Interviewer: The target is ribosomal protein L23 from Hamiltosporidium: MSKNVLKNEIFDTSKKIYTKKNNKKFYKRVVPRSVDAPASEIIRYGLNNENAAKSMEKNNTMIFICDNRATKPQIKKAVEELYGTSVSKVRTLNTIQGAKKAYVRMVEPGEALRVASKAGIME

The starting nanobody, numbered sequentially along its chain, is: QVQLQESGGGLVEAGGSLRLSCLGSGLTESTDSEGWFRQAPGKEREFVASIFLRTDRKNYADSVKGRFTISRDNAKNTVYLQMSSLKPEDTAVYYCAGGRFFFYNVWGQGTQVTVSS

Structure prediction before any mutation:
């Protein structure tokens, strides 16, 4: 920021106050929803079939079906935000039906199973 | 187990509209995701639309975007799929599903939608 606005006023975007920072107009900065889609728009659904269960147990990896335009960084971010976890690697392939299948490996050992338990698919 | 009940399916001409309903009387308080899937004869079940109840955020398959709308009436515990500009390719059995964090573990029996040309 070229001119420092008071720190307390900048931090509270939950009030939806928007300004421009560059001049005497005290419009709070408009934070555009540029290209980033929310996590719920990136992830369509998670797989919980037998193959997916093996992947969680043996490879610490969860399998998701995502929007076909989703990129690996977007998928990583979406999974991290939705489940409160860290992702080490995302691998993708395109499906015939215009979706993207994502293999998402977690950083912490056993984390895929913990998230699955939290989601109610591993009881 | 837990049951979902779809209704509103039927025969409709191409270009027409149809509204599917899903009564979620068997869903639990922990349900945060609801969605619609469909399966045409000889094809795998495919995603149609979903709604994340915590944020009211919606996701659609590309093939239905702009034509279908998912919505929820919390007072009636019912999820709707409003379908318009229907095409013969939309012919399928439509399934309602519920789950947590987009992992769907509760399914309805399905309702047939047939779009004639």
């Amino acid at each position: 920021m070229s001119k420092n606005v008071l720190k307390n006023e900048i931090f509270d975007t939950s009030k939806k106050i928007y300004t421009k920072k560059n001049n005497k107009k005290f419009y709070k900065r408009v934070v555009p929803r540029s290209v980033d889609a929310p996590a719920s728009e990136i992830i369509r659904y998670g797989l919980n079939n037998e193959n997916a269960a093996k992947s969680m147990e043996k490879n610490n990896t969860m399998i998701f079906i995502c929007d076909n335009r989703a990129t690996k960084p977007q998928i990583k971010k979406a999974v991290e935000e939705l489940y409160g976890t860290s992702v080490s690697k995302v691998r993708t392939l395109n499906t015939i039906q215009g979706a993207k299948k994502a293999y998402v490996r977690m950083v912490e050992p056993g984390e895929a199973l913990r998230v699955a338990s939290k989601a109610g698919i591993m009881e | 187990q837990v049951q979902l009940q779809e209704s509103g399916g039927g025969l409709v001409e191409a270009g027409g509209s149809l509204r599917l309903s899903c009564l979620g009387s068997g869903l639990t308080e922990s349900t945060d995701s609801e969605g619609w899937f469909r399966q045409a004869p000889g094809k795998e079940r495919e995603f149609v639309a979903s709604i994340f109840l915590r944020t009211d955020r919606k996701n659609y398959a590309d093939s239905v975007k702009g034509r279908f709308t998912i919505s929820r009436d919390n007072a009636k515990n019912t999820v709707y799929l409003q379908m318009s500009s229907l095409k013969p390719e939309d012919t399928a059995v439509y399934y309602c599903a519920g789950g947590r964090f987009f992992f769907y573990n509760v399914w309805g029996q399905g309702t047939q939608v047939t779009v004639s040309s």

Designer: Every structure and binding change here is a computational prediction, not an observation.

Interviewer: The first mutant changes the binder's phenylalanine 102 to serine. This CDR3 ring rests against the target's Ser40, Ile43 and Leu82, while its backbone hydrogen-bonds to that of Gly46. Does that leave binding unaffected?

Designer: Yes, predicted binding is essentially unaffected, so the starting design remains the baseline. Serine touches the target's Tyr45 and keeps the backbone bond, though binder Phe101 loses contact with target Leu82. The backbone pairing may matter more than the ring.

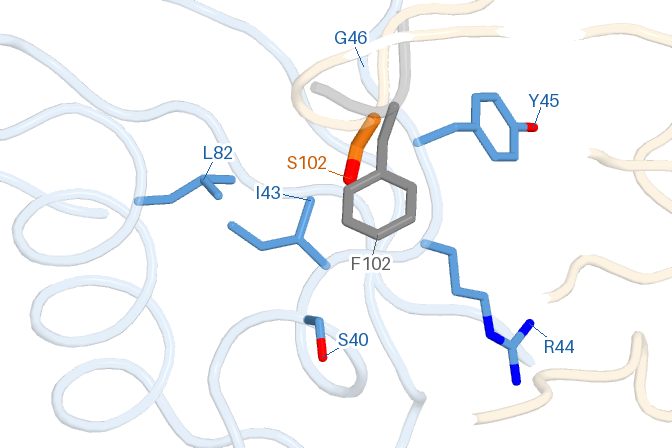
Phenylalanine 102 to serine near target Ser40, Tyr45 and Gly46, with the old side chain gray, the new one orange and target residues blue. The close-ups each come from a single predicted structure, whose polar contacts are dashed; a bond that most other predictions lack is treated as absent in the text.

Interviewer: Next come asparagine 59 to serine and phenylalanine 103 to alanine. Asn59, in CDR2, hydrogen-bonds to the target backbone at Ser40 and Glu41. Phe103, in CDR3, nestles among target residues including Leu47, Met62, Phe64 and Ile121. Tighter or looser than the baseline?

Designer: Looser, by prediction, with no reliable placement on the target. Alanine would leave that hydrophobic pocket largely empty, but the shorter side chain at 59 could also contribute.

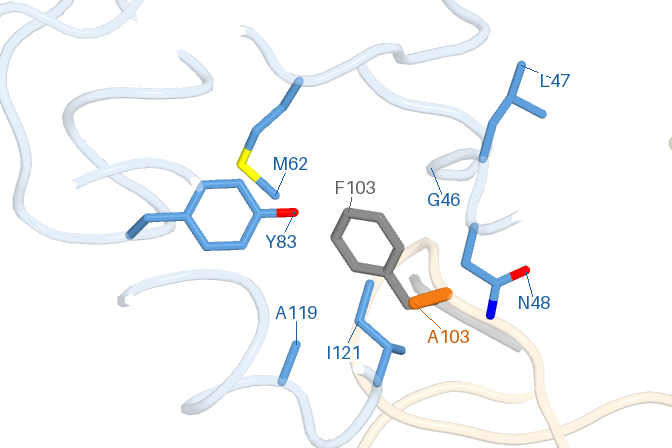
Phenylalanine 103 to alanine, laid onto the earlier pose, near target Leu47, Met62 and Ile121.

Interviewer: Take arginine 100 to glycine with phenylalanine 102 to lysine. Arg100, in CDR3, hydrogen-bonds to the target's Lys118 backbone and touches Ala119; Phe102 covers target Ile43 and Leu82. Does this weaken or strengthen binding?

Designer: It weakens predicted binding, and the pose is uncertain. Glycine may loosen the loop, while lysine brings charge toward nonpolar residues.

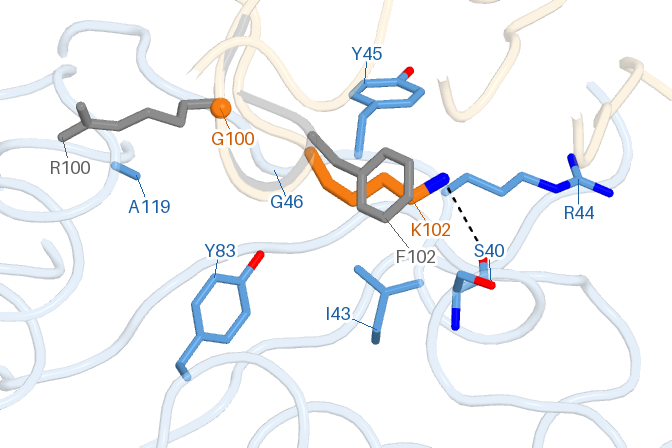
Arginine 100 to glycine and phenylalanine 102 to lysine, near target Ser40, Ile43 and Ala119.

Interviewer: At the same positions, with the same starting contacts, do arginine 100 to leucine and phenylalanine 102 to tyrosine give better affinity?

Designer: Yes, better predicted affinity, and this becomes the baseline. Leu100 keeps the contact with target Ala119 without the hydrogen bond. Tyr102 retains the ring's contacts, reaches target Ala39 and hydrogen-bonds to the Ser40 backbone. Elsewhere, binder Glu46 meets target Gln97, and binder Phe101 leaves target Leu82. The new bond may help, as may removing positive charge near Lys118, but I can't separate them.

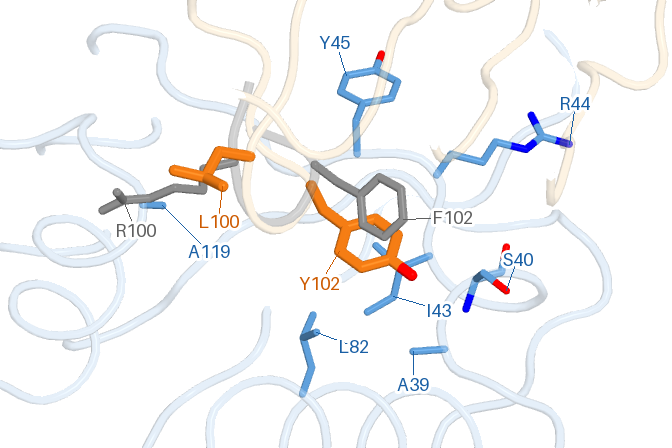
Arginine 100 to leucine and phenylalanine 102 to tyrosine, near target Ala39, Ser40 and Ala119.

Interviewer: Now arginine 57 to tryptophan and tyrosine 102 to serine. Arg57, in CDR2, touches target Pro38 and hydrogen-bonds to Ser40, whose backbone Tyr102 also engages. A stronger binder or a weaker one?

Designer: A weaker one is predicted, without a dependable pose. Serine was tolerated at 102 earlier, which casts suspicion on the bulky tryptophan, although here serine also removes tyrosine's extra bond.

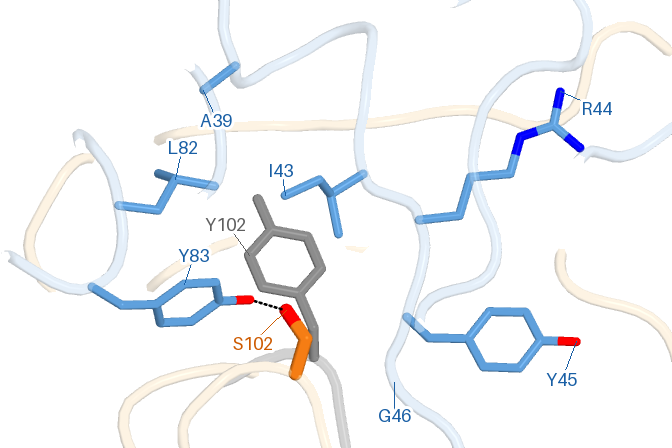
Tyrosine 102 to serine, near target Ala39, Ile43 and Gly46.

Interviewer: Consider phenylalanine 52 to glycine and phenylalanine 103 to tyrosine. Phe52, in CDR2, leans on target Ser40, and Phe103 fills the pocket by Met62 and Phe64. Is binding unaffected?

Designer: No, predicted binding drops sharply, and no clear pose emerges. A hydroxyl may be costly to bury in that pocket, and glycine strips away the side chain facing Ser40.

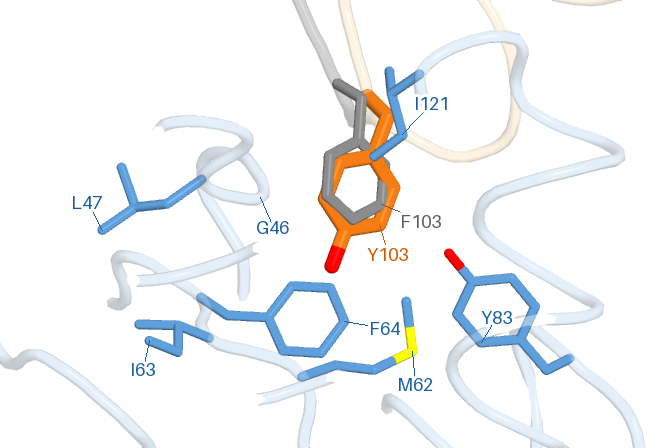
Phenylalanine 103 to tyrosine, near target Leu47, Met62 and Phe64.

Interviewer: What about phenylalanine 101 to isoleucine alone? This CDR3 residue lies against target Lys118 and Ala119, and its backbone hydrogen-bonds to Tyr83. Tighter or looser?

Designer: Much looser, the prediction says, with no trustworthy pose. Being hydrophobic is apparently not enough. Isoleucine branches right beside the backbone, which might disturb the loop's shape.

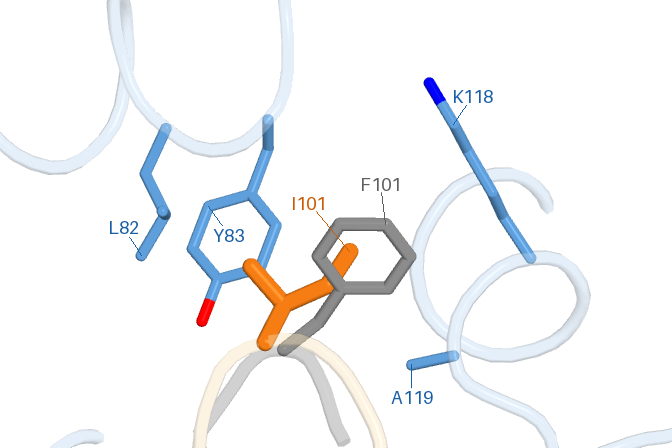
Phenylalanine 101 to isoleucine, near target Tyr83, Lys118 and Ala119.

Interviewer: Then phenylalanine 52 to tyrosine, against target Ser40, with phenylalanine 101 to aspartate, against target Lys118 and Ala119. Does that weaken or strengthen binding?

Designer: It greatly weakens computed binding and leaves the pose unresolved. Despite the nearby lysine, short, charged aspartate may be a poor substitute for nonpolar contact. The tyrosine's share is unknown.

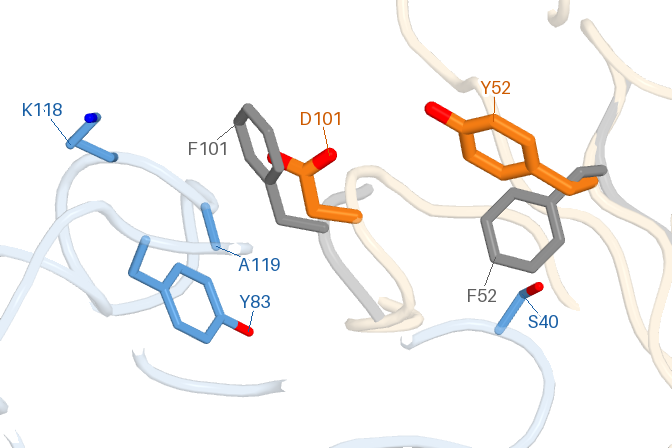
Phenylalanine 52 to tyrosine and phenylalanine 101 to aspartate, laid onto the earlier pose, near target Ser40, Lys118 and Ala119.

Interviewer: Asn59 in the baseline hydrogen-bonds to the target's Ser40 backbone. Does asparagine 59 to phenylalanine give better affinity?

Designer: No, far poorer predicted affinity, and the binder can't be placed reliably. The ring cannot supply that hydrogen bond and may crowd the target helix.

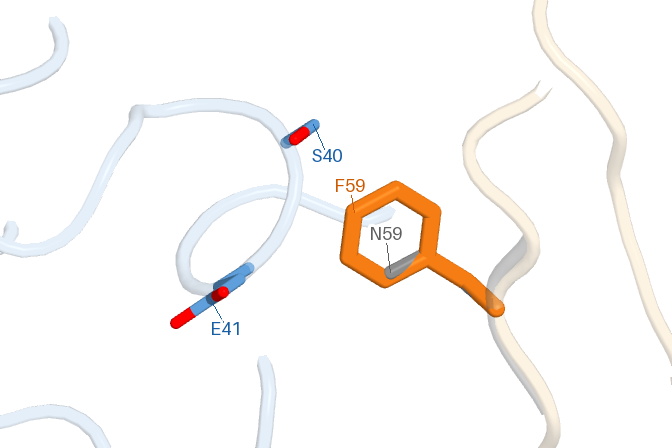
Asparagine 59 to phenylalanine, laid onto the earlier pose, near target Ser40 and Glu41.

Interviewer: Another mutant pairs leucine 53 to phenylalanine with leucine 100 to glycine. Leu53, in CDR2, has no consistent target contact; Leu100 touches target Ala119. Stronger or weaker?

Designer: Much weaker in the model, with an uncertain pose. Glycine again removes the side chain at 100 and may make CDR3 too flexible. Contacts say little about the effect at 53.

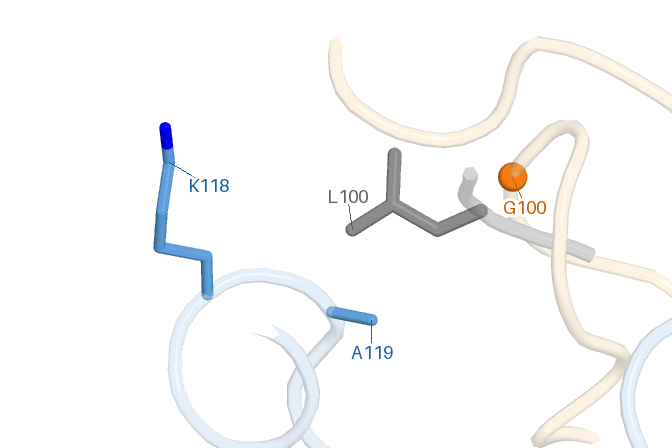
Leucine 100 to glycine, laid onto the earlier pose, near target Lys118 and Ala119.

Interviewer: Would asparagine 59 to lysine and tyrosine 102 to methionine leave binding unaffected? Both original residues hydrogen-bond to the target's Ser40 backbone, and tyrosine also covers Ile43 and Leu82.

Designer: No, predicted binding falls steeply, with no convincing pose. Methionine lacks the hydroxyl and lysine is much longer than asparagine, so both links to Ser40 could be lost together.

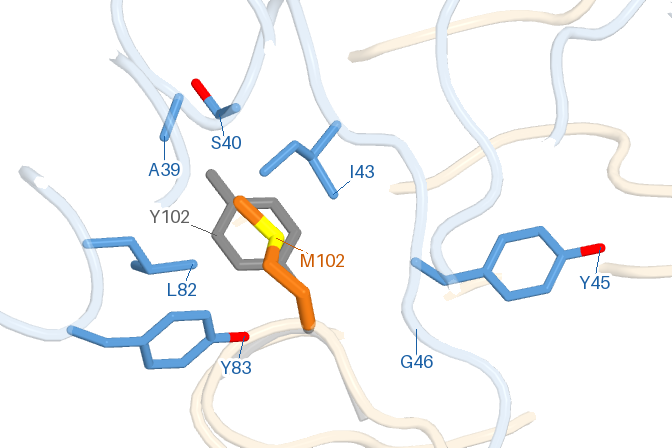
Tyrosine 102 to methionine, near target Ser40, Ile43 and Leu82.

Interviewer: Now tyrosine 102 to asparagine and phenylalanine 103 to tyrosine. One ring lies by target Ser40 and Ile43, the other in the Met62 pocket. Tighter or looser?

Designer: Far looser, as modelled, and the pose is unclear. Both mutants with Tyr103 fare badly, consistent with a pocket that dislikes polar groups, though neither isolates it.

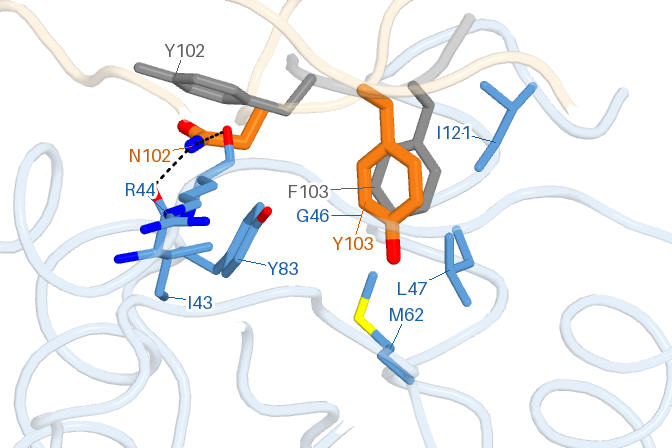
Tyrosine 102 to asparagine and phenylalanine 103 to tyrosine, near target Ile43, Leu47 and Met62.

Interviewer: Do phenylalanine 52 to valine and tyrosine 102 to threonine, replacing rings that both touch target Ser40, weaken or strengthen binding?

Designer: They weaken predicted binding greatly, leaving no settled pose. Valine may be too short to reach, or threonine's branch may hinder backbone pairing with target Gly46.

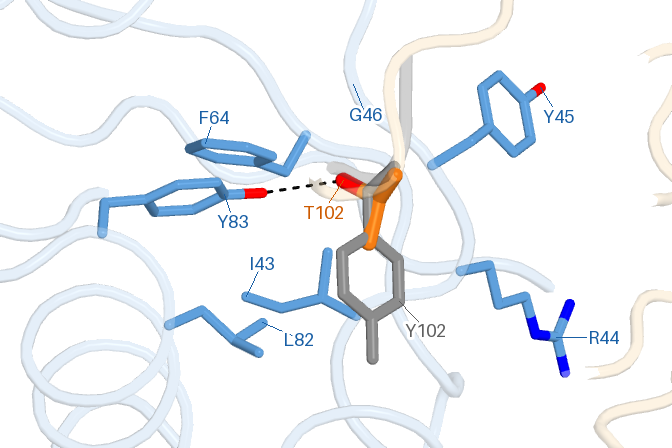
Tyrosine 102 to threonine, near target Ile43, Gly46 and Leu82.

Interviewer: Phe101 still sits against target Lys118 and Ala119, its backbone bonded to Tyr83. Does phenylalanine 101 to leucine give better affinity?

Designer: Yes, predicted affinity improves, and Leu101 joins the baseline. It keeps those contacts, while binder Arg57 loses its packing on target Ser40, binder Asn59 its bond to Ser40, and binder Asp62 its bond to target Asn68. The contacts therefore don't explain the gain. Leucine branches farther from the backbone than isoleucine, so shape probably distinguishes these isomers.

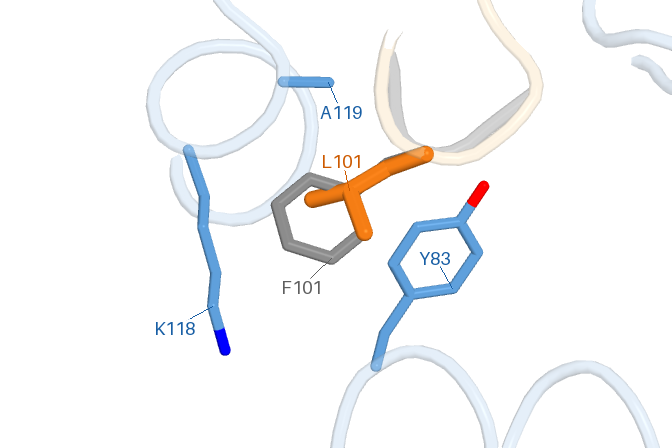
Phenylalanine 101 to leucine, near target Tyr83, Lys118 and Ala119.

Interviewer: Next are leucine 101 to glutamate and tyrosine 102 to lysine. Leu101 touches target Lys118 and Ala119; Tyr102 touches target Ser40, Ile43 and Leu82. Stronger or weaker?

Designer: Weaker, by prediction. The loop's backbone bonds survive, and Lys102 hydrogen-bonds to the target backbone at Ser40 and Ile43. Binder Asn59 also meets target Glu41, and binder Asp62 forms a salt bridge with target Arg44. But packing on Lys118 and Leu82 disappears, so the added polar contacts seem not to repay the nonpolar ones lost.

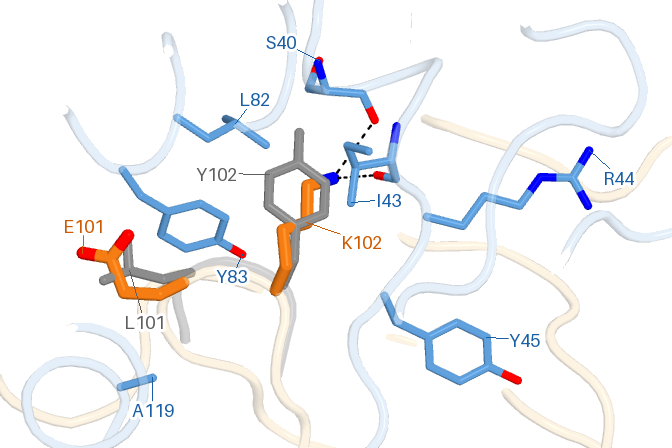
Leucine 101 to glutamate and tyrosine 102 to lysine, near target Ser40, Ile43 and Ala119.

Interviewer: Asn59 only grazes target Ser40 in this baseline, and Leu100 rests on target Ala119. Is binding unaffected by asparagine 59 to histidine with leucine 100 to alanine?

Designer: No, computed binding drops a long way, with no reliable pose. This fits earlier hints that 59 resists larger residues and 100 needs a substantial side chain, though either could be responsible.

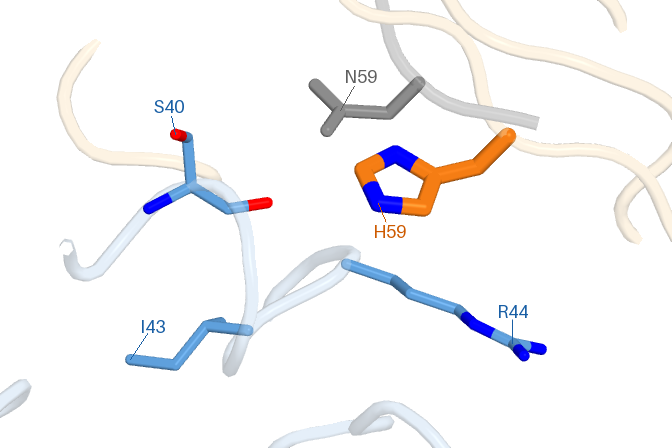
Asparagine 59 to histidine, near target Ser40, Ile43 and Arg44.

Interviewer: What about leucine 101 to threonine, by target Lys118 and Ala119, with tyrosine 102 to lysine, by target Ile43 and Leu82? Tighter or looser?

Designer: Much looser in the prediction. Thr101 touches target Tyr83 instead of Lys118 and Ala119, and Lys102 gives up Leu82. Binder Phe52 picks up Leu82, and binder Asn59 bonds to the target's Ser40 and Glu41 backbone. The glutamate mutant had the same lysine and lost less, so threonine looks the poorer fit, perhaps because it branches like isoleucine.

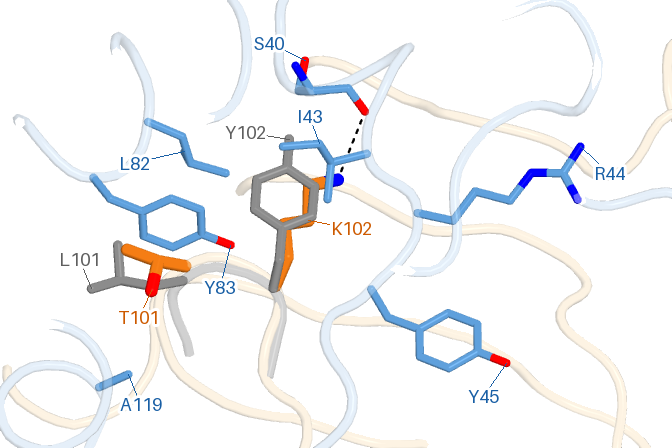
Leucine 101 to threonine and tyrosine 102 to lysine, near target Ser40, Ile43 and Tyr83.

Interviewer: Take arginine 54 to histidine and phenylalanine 103 to arginine. Arg54, in CDR2, just brushes target Lys3, while Phe103 occupies the hydrophobic pocket. Does this weaken or strengthen binding?

Designer: It weakens predicted binding severely, and the pose is doubtful. Burying a charge among the target's Leu47, Met62 and Phe64 seems the likelier cause, given how little Arg54 touches.

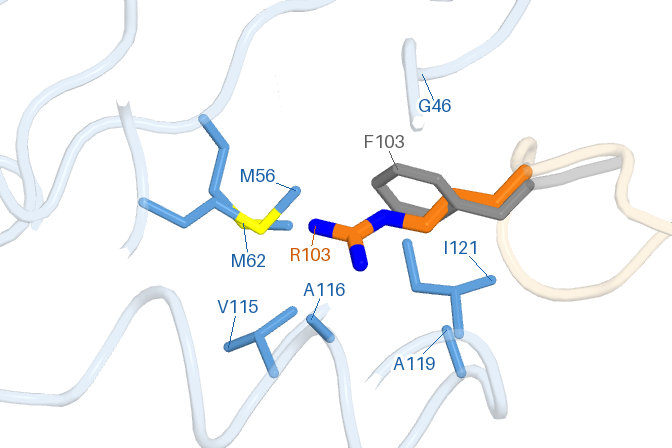
Phenylalanine 103 to arginine, laid onto the earlier pose, near target Met56, Met62 and Ile121.

Interviewer: Now phenylalanine 52 to isoleucine and tyrosine 102 to serine. Phe52 hardly reaches target Ser40; Tyr102 bonds to its backbone and covers Ile43 and Leu82. Better affinity?

Designer: Yes, better predicted affinity, making this the baseline. Ile52 settles against Ser40, and Ser102 keeps only the backbone bond to target Gly46. Binder Asn59 regains its bond to Ser40 and touches target Glu41. Shedding both rings may let CDR2 seat better, but neither replacement can take the credit alone.

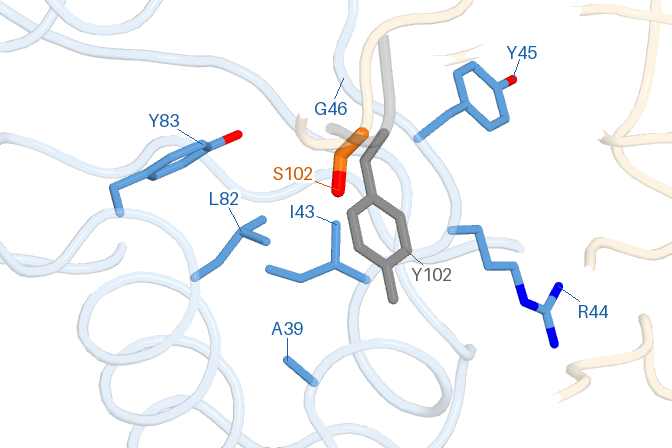
Tyrosine 102 to serine, near target Ile43, Gly46 and Leu82.

Interviewer: Which design is best overall?

Designer: That one, carrying Ile52, Leu100, Leu101 and Ser102. It is predicted to bind far better than the start, with moderate confidence in its interface: QVQLQESGGGLVEAGGSLRLSCLGSGLTESTDSEGWFRQAPGKEREFVASIILRTDRKNYADSVKGRFTISRDNAKNTVYLQMSSLKPEDTAVYYCAGGLLSFYNVWGQGTQVTVSS

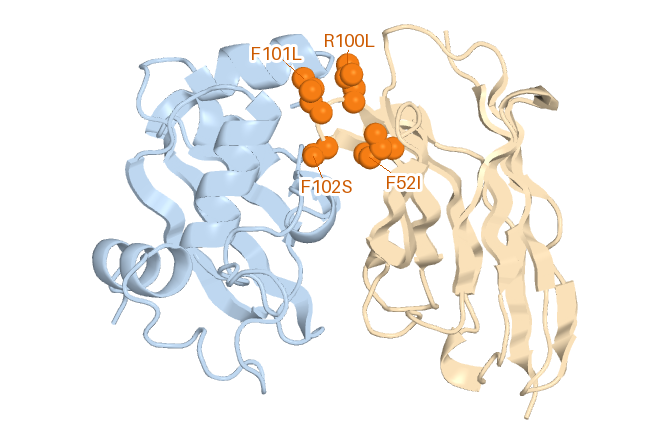
The final complex, with the target pale blue, the binder pale orange and side chains that differ from the start as orange spheres.

Interviewer: What does this target want from a binder?

Designer: The predictions favor a CDR3 that places Phe103 in the target's hydrophobic pocket around Leu47, Met62 and Phe64, with leucines at 100 and 101 against the helix bearing Lys118 and Ala119. Backbone bonds run from binder 101 to target Tyr83 and from binder 102 to target Gly46. Position 102 can manage with serine or an aromatic ring, depending on its neighbors.

In CDR2, they favor isoleucine at 52 and asparagine at 59, both facing target Ser40. The binder's Phe37, Phe47 and Tyr104 stay against target Tyr45 throughout the comparison of start and finish, but their replacement is untested.

They disfavor isoleucine or threonine at 101 and phenylalanine at 59. On the less certain evidence of paired replacements, they also argue against very small residues at 100, acidic ones at 101, and shrinking Phe103 or making it polar or charged.